Antibody Fv substitutions against the mRNA interferase MazF

The target is the mRNA interferase MazF from Actinomycetes.

Target sequence: MNRGELWTVAGGVYASKPRPALVIQDDRFDVTDSVTVLPLTTNLIDAPLLRVSVSASELSGLRQESHVMIDKLTTVRRSNVQSRVGRLTSAQLVEIERALLVFLGLAG

Starting Fv, numbered sequentially along each chain: VH: QVQLVQSGAEVKKPGASVKVSCKAFGYIFRYYGIHWVRQAPGQGLEWVGWININIGPTRYAQKFQGRVTMTRDTSISTAYMELSRLRSDDTAVYYCARVPRYGTYFAFKYWGQGTMVTVSS VL: DIQMTQSPSSVSASVGDRVTIACQASQSVYDFLNWYQQRPGKAPQLLIYKADTLQSGVPSRFSGSGSGTDFTLTINSLQPEDFATYYCQQTFSLHFTFGGGTKLEIK

In silico complex, binder last:
């Protein structure tokens, strides 16, 4: 499970169905009991800086266009992380990181 | 509607300090950072730094570390840049700038009119 | 810091000409590159962001292209108001840097 990968997450604070989430923590922190993620949604809304679009592709493994939810940064237990869906490109990760920095007041 | 209005021109001697102001109009001041950019006569643009208006952190270009201080007063919607230990090569027009409401490309959509600072003996 | 090199430093051209201005970064900045126009005695004005996206109100004769390290600004069919200095800016690093500028003069 590496930074920039999409994994399905179920149980805990998520709904009963597995949902994709983006692993955003640095790979150096691979021994934590939980993992810090940004959840994805297929409920597409026009909310700049709070939603970053990710298309369906072989690389992402998504079946339909989804949004990474910048304002929903959360932790999940590693036991609730199920299957690898895919990954994002470096350019997409840079965009998401910059949106997160703005959300946290660290850039902008 | 968005407008940045800067303080007037300054003439300083080497070794002094200058404090330039940038008053914001037409938006919620604490919601956006302020960047500072300078331009020596006949020269290019040089980024000086940035301040988060809401919570106060700053980021300065390396060449200004230790000489520049960026502050704000949210009660009067005003940002400040203070440059100390002035040298003749600090002679420049100093601009404040703001990014647009949305985007992670940090383009400077809004600019103040500039403040000329002249450092001469 | 990421260094931005603009070329040429100046160019003479006539109304109606096509002009291309280059900007090169010392390392990849992806598409985090913006272009500004500065008329004499005025503050800079945003022209292009995200390498190729025109700011609202900018005429379609302006275009930007490139990604990574190599970028171009193109002005098709120059108008009298286009005689100004043009700057590129990278914002990939949070220590922003500008190119040295390209002065566009009337021939």
């Amino acid at each position: 499970m590496n930074r920039g990968e999409l994994w399905t997450v179920a149980g805990g604070v998520y709904a009963s169905k597995p949902r994709p989430a983006l692993v955003i923590q640095d790979d150096r922190f691979d021994v934590t009991d939980s993992v810090t993620v940004l959840p994805l949604t297929t409920n597409l809304i026009d909310a700049p800086l709070l939603r970053v679009s990710v298309s369906a592709s072989e690389l992402s493994g998504l079946r339909q266009e989804s949004h990474v939810m910048i304002d929903k940064l959360t932790t999940v237990r590693r036991s609730n992380v199920q299957s690898r869906v895919g990954r994002l490109t470096s350019a997409q990760l840079v965009e998401i990181e910059r949106a997160l920095l703005v959300f946290l007041g660290l850039a902008g | 509607q968005v407008q940045l209005v800067q303080s007037g021109a300054e003439v300083k001697k080497p070794g002094a300090s200058v404090k330039v102001s940038c008053k914001a109009f037409g938006y919620i001041f604490r919601y956006y950072g302020i960047h500072w950019v300078r331009q020596a006569p006949g020269q290019g643009l040089e980024w000086v730094g940035w301040i988060n208006i809401n919570i106060g952190p700053t980021r300065y270009a390396q060449k200004f570390q230790g000489r520049v201080t960026m502050t704000r007063d949210t009660s009067i919607s005003t940002a400040y840049m203070e440059l100390s230990r002035l040298r003749s090569d600090d002679t420049a027009v100093y601009y404040c700038a703001r990014v647009p409401r949305y985007g992670t490309y940090f383009a400077f959509k809004y600019w103040g009119q500039g403040t000329m600072v002249t450092v001469s003996s | 810091d990421i260094q931005m090199t603009q070329s040429p430093s100046s160019v003479s051209a006539s109304v109606g000409d096509r002009v291309t201005i280059a900007c090169q970064a010392s390392q990849s900045v992806y598409d985090f590159l913006n272009w500004y126009q500065q008329r004499p005695g005025k503050a800079p004005q945003l022209l292009i962001y995200k390498a190729d996206t025109l700011q609202s109100g900018v005429p379609s004769r302006f275009s930007g292209s490139g990604s990574g390290t190599d970028f171009t600004l193109t002005i098709n069919s120059l108008q009298p108001e286009d005689f100004a200095t043009y700057y590129c800016q990278q914002t990939f690093s949070l220590h922003f840097t500008f190119g040295g500028g390209t002065k566009l003069e009337i021939k």

All structures and effects on binding described here are computer predictions, not measurements.

1. What does VL F32→E do to the starting design? The mutant ranks lower, so the start remains the baseline. In CDR-L1, the phenylalanine rests against V94 and R98 on a target helix, whereas with glutamate the complex cannot be modelled with confidence. An acid might seem a natural partner for arginine, but this position probably needs a broad ring to cover the valine and the long arginine side chain.

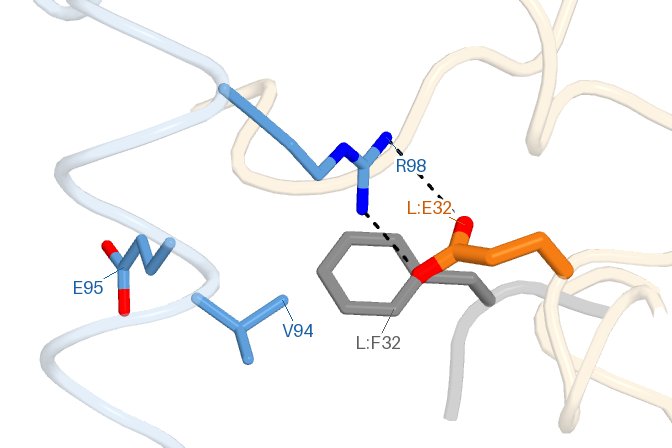
VL F32→E is shown with the old side chain in gray, the new one in orange, and target V94, E95 and R98 in blue. Dashes in these pictures mark polar contacts in a single prediction; only those that persist from model to model count as bonds in the text.

2. How does VH H35→S fare? It comes out behind in the prediction. The CDR-H1 histidine forms a hydrogen bond with the backbone of G108, the last residue of the target sequence. The serine mutant has no reliable placement on the target. Serine can also form hydrogen bonds, but it is probably too short to span this gap.

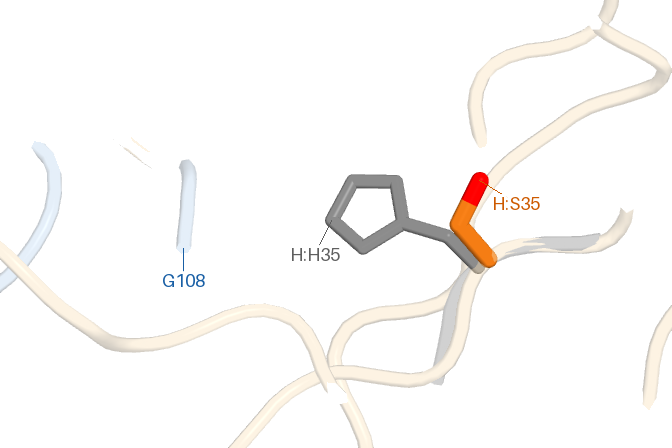
VH H35→S is overlaid on the baseline pose beside target G108.

3. What follows from VH R59→L? The design ranks lower. In CDR-H2, the arginine donates a hydrogen bond to the backbone of target L106, and with leucine the binding geometry becomes uncertain. Leucine has no polar group to offer a backbone carbonyl, which may account for the decline.

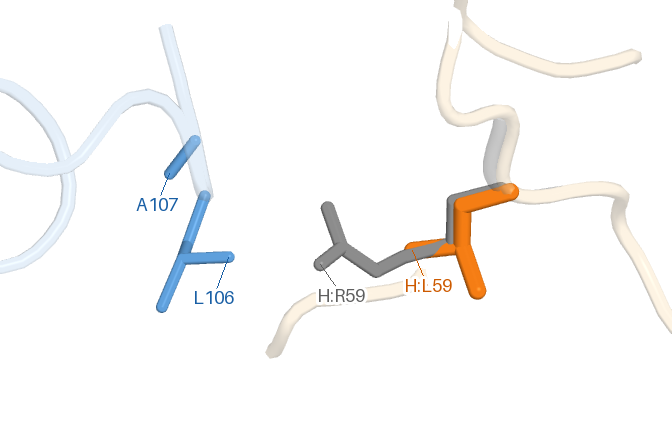
VH R59→L is superimposed on the baseline pose near target L106 and A107.

4. Does VH T104→Y change the ranking? The mutant ranks about level with the baseline, and threonine stays. This CDR-H3 threonine lies against target R98 and A99 and hydrogen-bonds to R98 through its own backbone. Tyrosine keeps both neighbours and also reaches target L49 and E95, but the hydrogen bond is gone. The wider contact and the lost bond may roughly cancel.

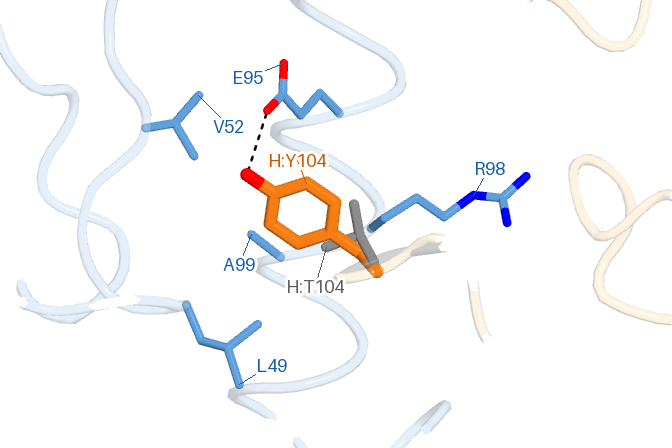
VH T104→Y appears with target L49, V52, E95, R98 and A99.

5. Where does VL L94→V place the design? It comes out behind the baseline. The CDR-L3 leucine makes a nonpolar contact with target A107, while the valine mutant yields no dependable model of the complex. Valine is also hydrophobic, but it is shorter and branches closer to the backbone, so it may fail to reach a partner as small as alanine.

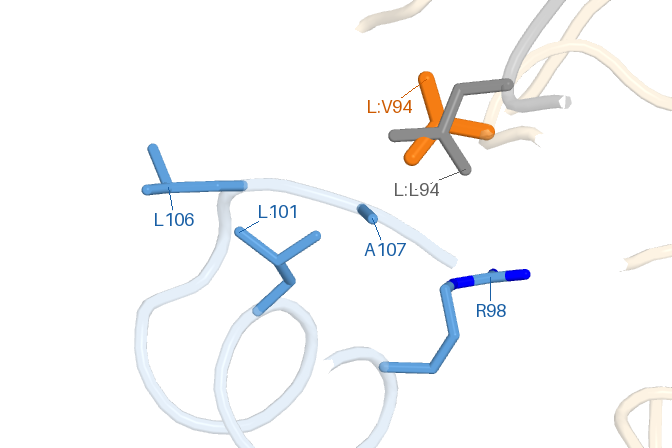
VL L94→V is drawn among target R98, L101, L106 and A107.

6. What happens with VH F106→N? This mutant ranks lower. The CDR-H3 phenylalanine touches both the target helix, at R98 and V102, and the target tail, at A107 and G108. With asparagine, the prediction does not settle on a trustworthy arrangement. A small polar amide is probably a poor filler for the space between these two parts of MazF.

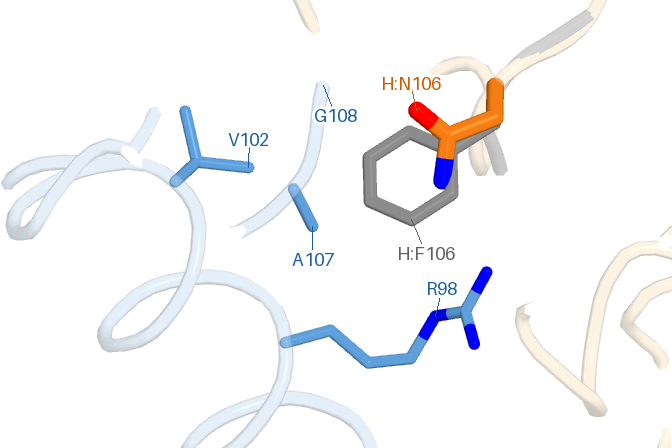
VH F106→N is laid onto the baseline pose with target R98, V102, A107 and G108.

7. How does VL T91→L compare with the baseline? It comes out behind in the prediction. The CDR-L3 threonine hydrogen-bonds to target R98 through its backbone, and the mutant is placed too uncertainly for its contacts to be read. Leucine has the same backbone atoms, so the cost may be indirect, with the larger side chain disturbing the loop that presents them.

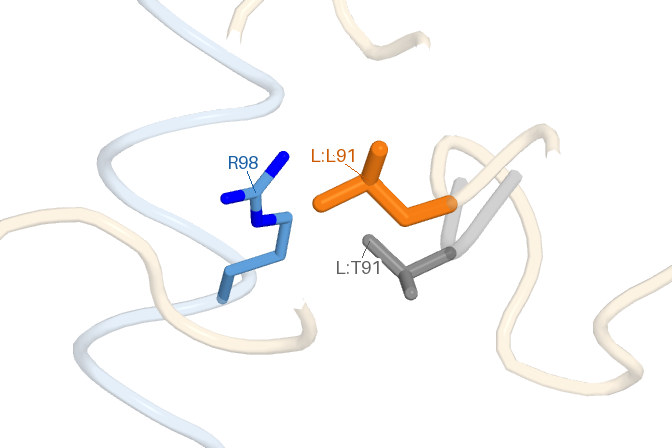
VL T91→L is shown next to target R98.

8. What is the effect of VH P57→L? The mutant ranks higher and becomes the baseline. Proline at this CDR-H2 position only grazes target G105, whereas leucine settles against target L106. Two leucines side by side can shield each other from water, a plausible source of the gain, although relief of proline's backbone constraint could also contribute.

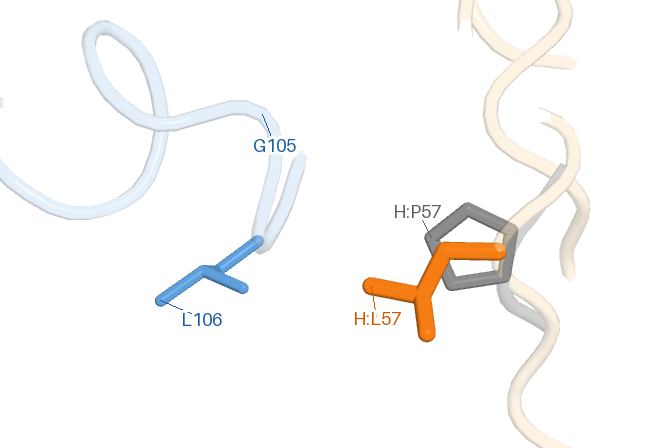
VH P57→L appears beside target G105 and L106.

9. How does the design respond to VH Y102→E? It ranks far lower. The CDR-H3 tyrosine leans on P48 in a target loop, and the glutamate mutant cannot be positioned with any certainty. Aromatic rings pair well with the ring of proline. A flexible, charged side chain probably loses that fit and is costly to withdraw from water.

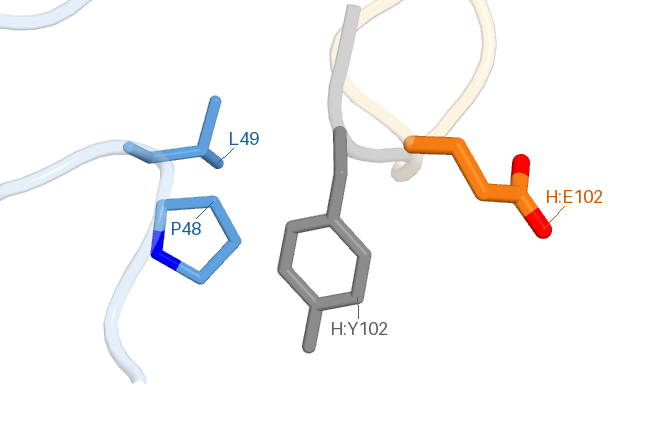
VH Y102→E is drawn with target P48 and L49.

10. What comes of VL F32→Y? The mutant comes out far ahead in the prediction, and the substitution joins VH L57 in the baseline. Tyrosine meets target V94 and R98 just as phenylalanine does, so the contacts do not explain the size of the gain. Keeping the ring while adding a hydroxyl may suit this partly charged helix surface. The earlier glutamate result suggests that polarity without the ring is not enough.

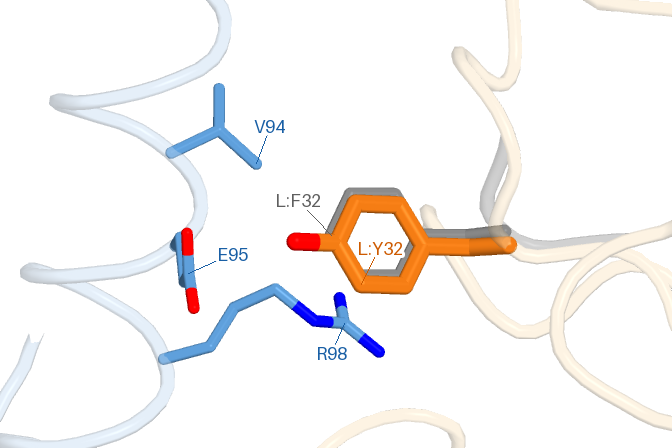
VL F32→Y is shown alongside target V94, E95 and R98.

11. Where does VH I55→D rank? It ranks below the baseline. The CDR-H2 isoleucine has only a glancing contact with target G105, and aspartate has no consistent contact with MazF. So small a difference explains little, though a negative charge may be unwelcome beside the largely nonpolar target tail.

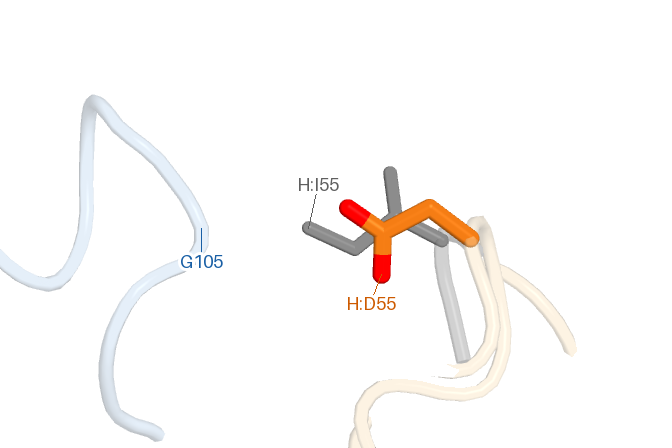
VH I55→D is pictured near target G105.

12. What does VH W50→Y do? The design comes out far behind. In CDR-H2, tryptophan covers target L106 and A107 and hydrogen-bonds to the backbone of target G108. Tyrosine still touches A107 and G108 but loses both the L106 contact and the hydrogen bond. Being aromatic is apparently insufficient here, where the indole supplies a wide surface and a suitably placed donor together.

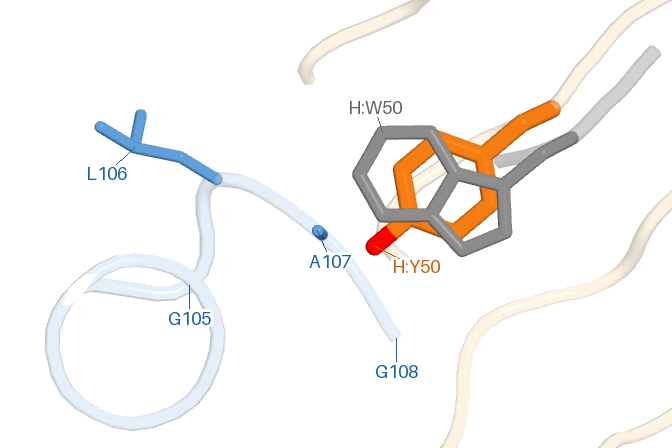
VH W50→Y appears with target G105, L106, A107 and G108.

13. How does VH F106→H turn out? It ranks far lower than the baseline. Phenylalanine contacts target R98, V102, A107 and G108, while the histidine mutant gives no credible docked structure. Histidine retains a flat ring, but a smaller and more polar one. Together with the asparagine result, this suggests that the position needs hydrophobic bulk.

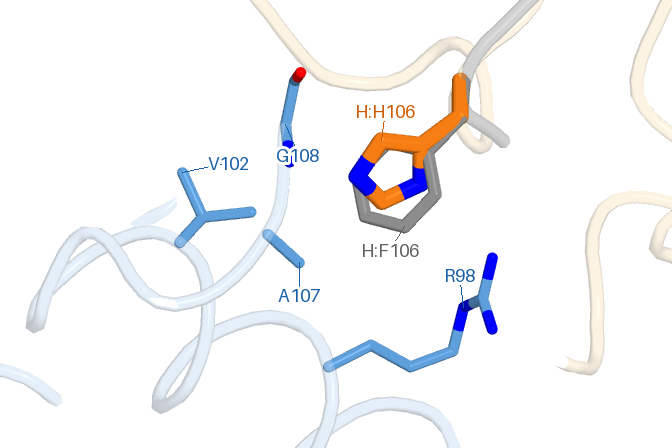
VH F106→H is overlaid on the baseline pose among target R98, V102, A107 and G108.

14. What is the result of VH T104→R? The mutant comes out behind in the prediction. Like threonine, arginine touches target A99 and hydrogen-bonds through its backbone to target R98, although it no longer nestles against R98. It adds contact and a salt bridge with target E95, plus a hydrogen bond to the backbone of target P48. These additions do not explain a decline. The cost of immobilising and desolvating a long charged side chain may outweigh them, a cost that neutral tyrosine would pay less of.

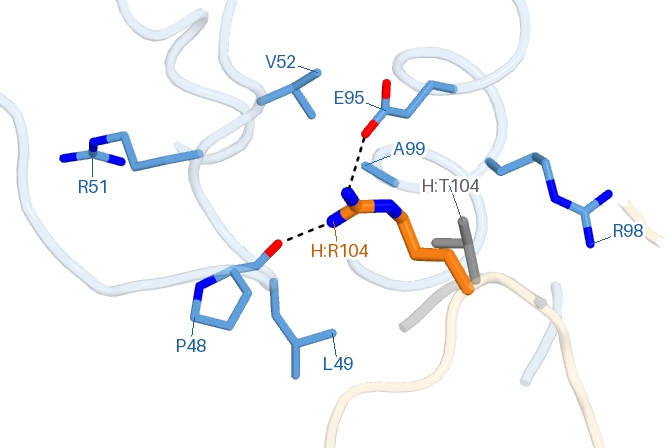
VH T104→R is drawn with target residues including P48, E95, R98 and A99.

15. How does VL T91→L fare now that the baseline carries VH L57 and VL Y32? It ranks far lower. This time the mutant's contacts can be read, and the hydrogen bond from its backbone to target R98 survives, so loss of that bond is not the explanation. Leucine falls behind in both backgrounds, perhaps because it crowds neighbouring antibody residues.

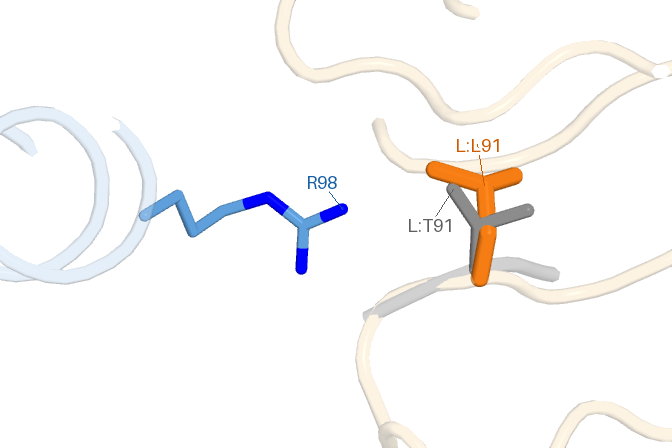
VL T91→L appears beside target R98.

16. What happens with VH R59→E? The design comes out far behind the baseline. Arginine hydrogen-bonds to the backbone of target L106, whereas glutamate leaves the arrangement of the complex in doubt. Like leucine, glutamate cannot donate that bond, and its negative charge may also be repelled by the carbonyl oxygens of the target tail.

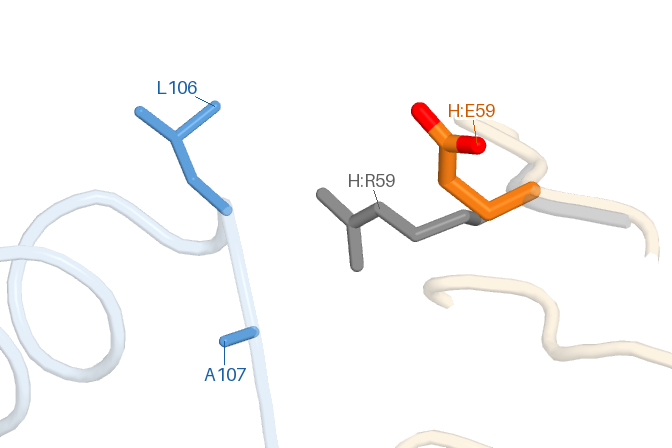
VH R59→E is superimposed on the baseline pose with target L106 and A107.

17. How does VH G103→S affect the ranking? The mutant ranks higher, and serine is carried into the baseline. Glycine in CDR-H3 only brushes target L49, and serine makes a similarly faint contact with target V102. The contacts offer no clear reason for the gain. Serine is less flexible than glycine and may steady the loop between VH Y102 and VH T104, both of which meet the target.

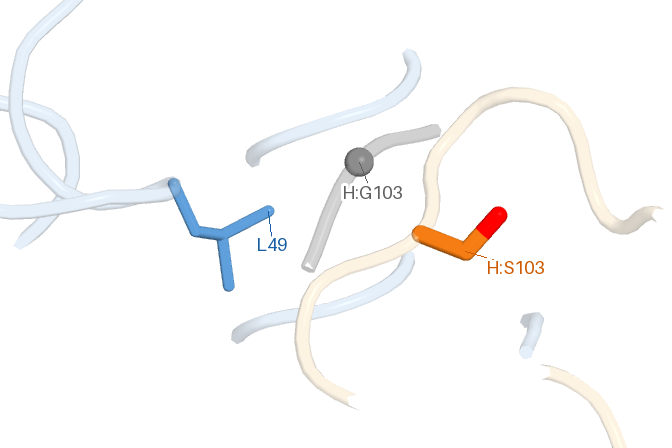
VH G103→S is shown near target L49.

18. What does VL Y32→F do to this baseline? The mutant ranks far lower, so tyrosine stays. Both rings again lie against target V94 and R98, leaving the difference unexplained by contacts. The reversal agrees with the forward substitution and points to the hydroxyl as important for predicted binding, with either glycine or serine at VH 103.

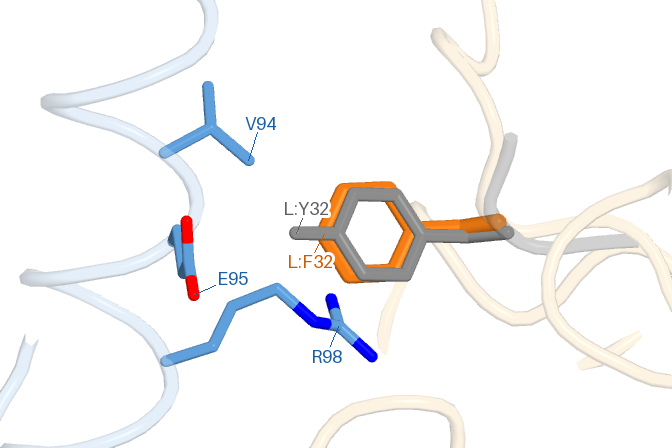
VL Y32→F is drawn with target V94, E95 and R98.

The best design of the series carries VH P57→L + VH G103→S + VL F32→Y. It ranks far higher than the start, and its interface is modelled with confidence.

Its sequence is: VH: QVQLVQSGAEVKKPGASVKVSCKAFGYIFRYYGIHWVRQAPGQGLEWVGWININIGLTRYAQKFQGRVTMTRDTSISTAYMELSRLRSDDTAVYYCARVPRYSTYFAFKYWGQGTMVTVSS VL: DIQMTQSPSSVSASVGDRVTIACQASQSVYDYLNWYQQRPGKAPQLLIYKADTLQSGVPSRFSGSGSGTDFTLTINSLQPEDFATYYCQQTFSLHFTFGGGTKLEIK

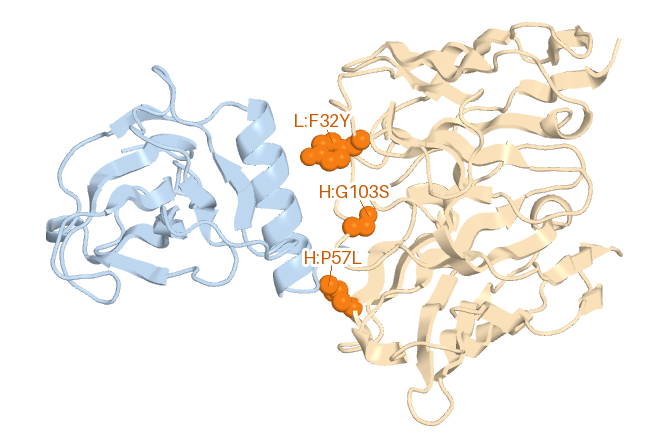
The whole final complex is shown with the target in pale blue, the Fv in pale orange, and the side chains that differ from the start as orange spheres.

The predictions favor a binder that holds both the MazF tail, from G105 to G108, and the helix around R98. Along the tail, they favor side chains that can hydrogen-bond to the target backbone: histidine at VH 35, tryptophan at VH 50 and arginine at VH 59. VH N52 makes such a bond too, but is not varied here. Leucines at VH 57 and VL 94 supply nonpolar contact with target L106 and A107, respectively.

On the helix, the preference is for tyrosine at VL 32 against target V94 and R98, with phenylalanine at VH 106 spanning helix and tail. Target R98 also hydrogen-bonds to the backbones of VH T104, VL T91 and VL F92. Threonine is preferred to leucine at VL 91, while VH 104 accepts threonine or tyrosine. Beside the target loop at P48 and L49, the favored pair is tyrosine at VH 102 and serine at VH 103.

The predictions disfavor acids at VL 32 and at VH 55, 59 and 102, polar replacements for VH F106, and shorter side chains at VH 35, VH 50 and VL 94. They also disfavor leucine at VH 59 and, despite its added salt bridge, arginine at VH 104.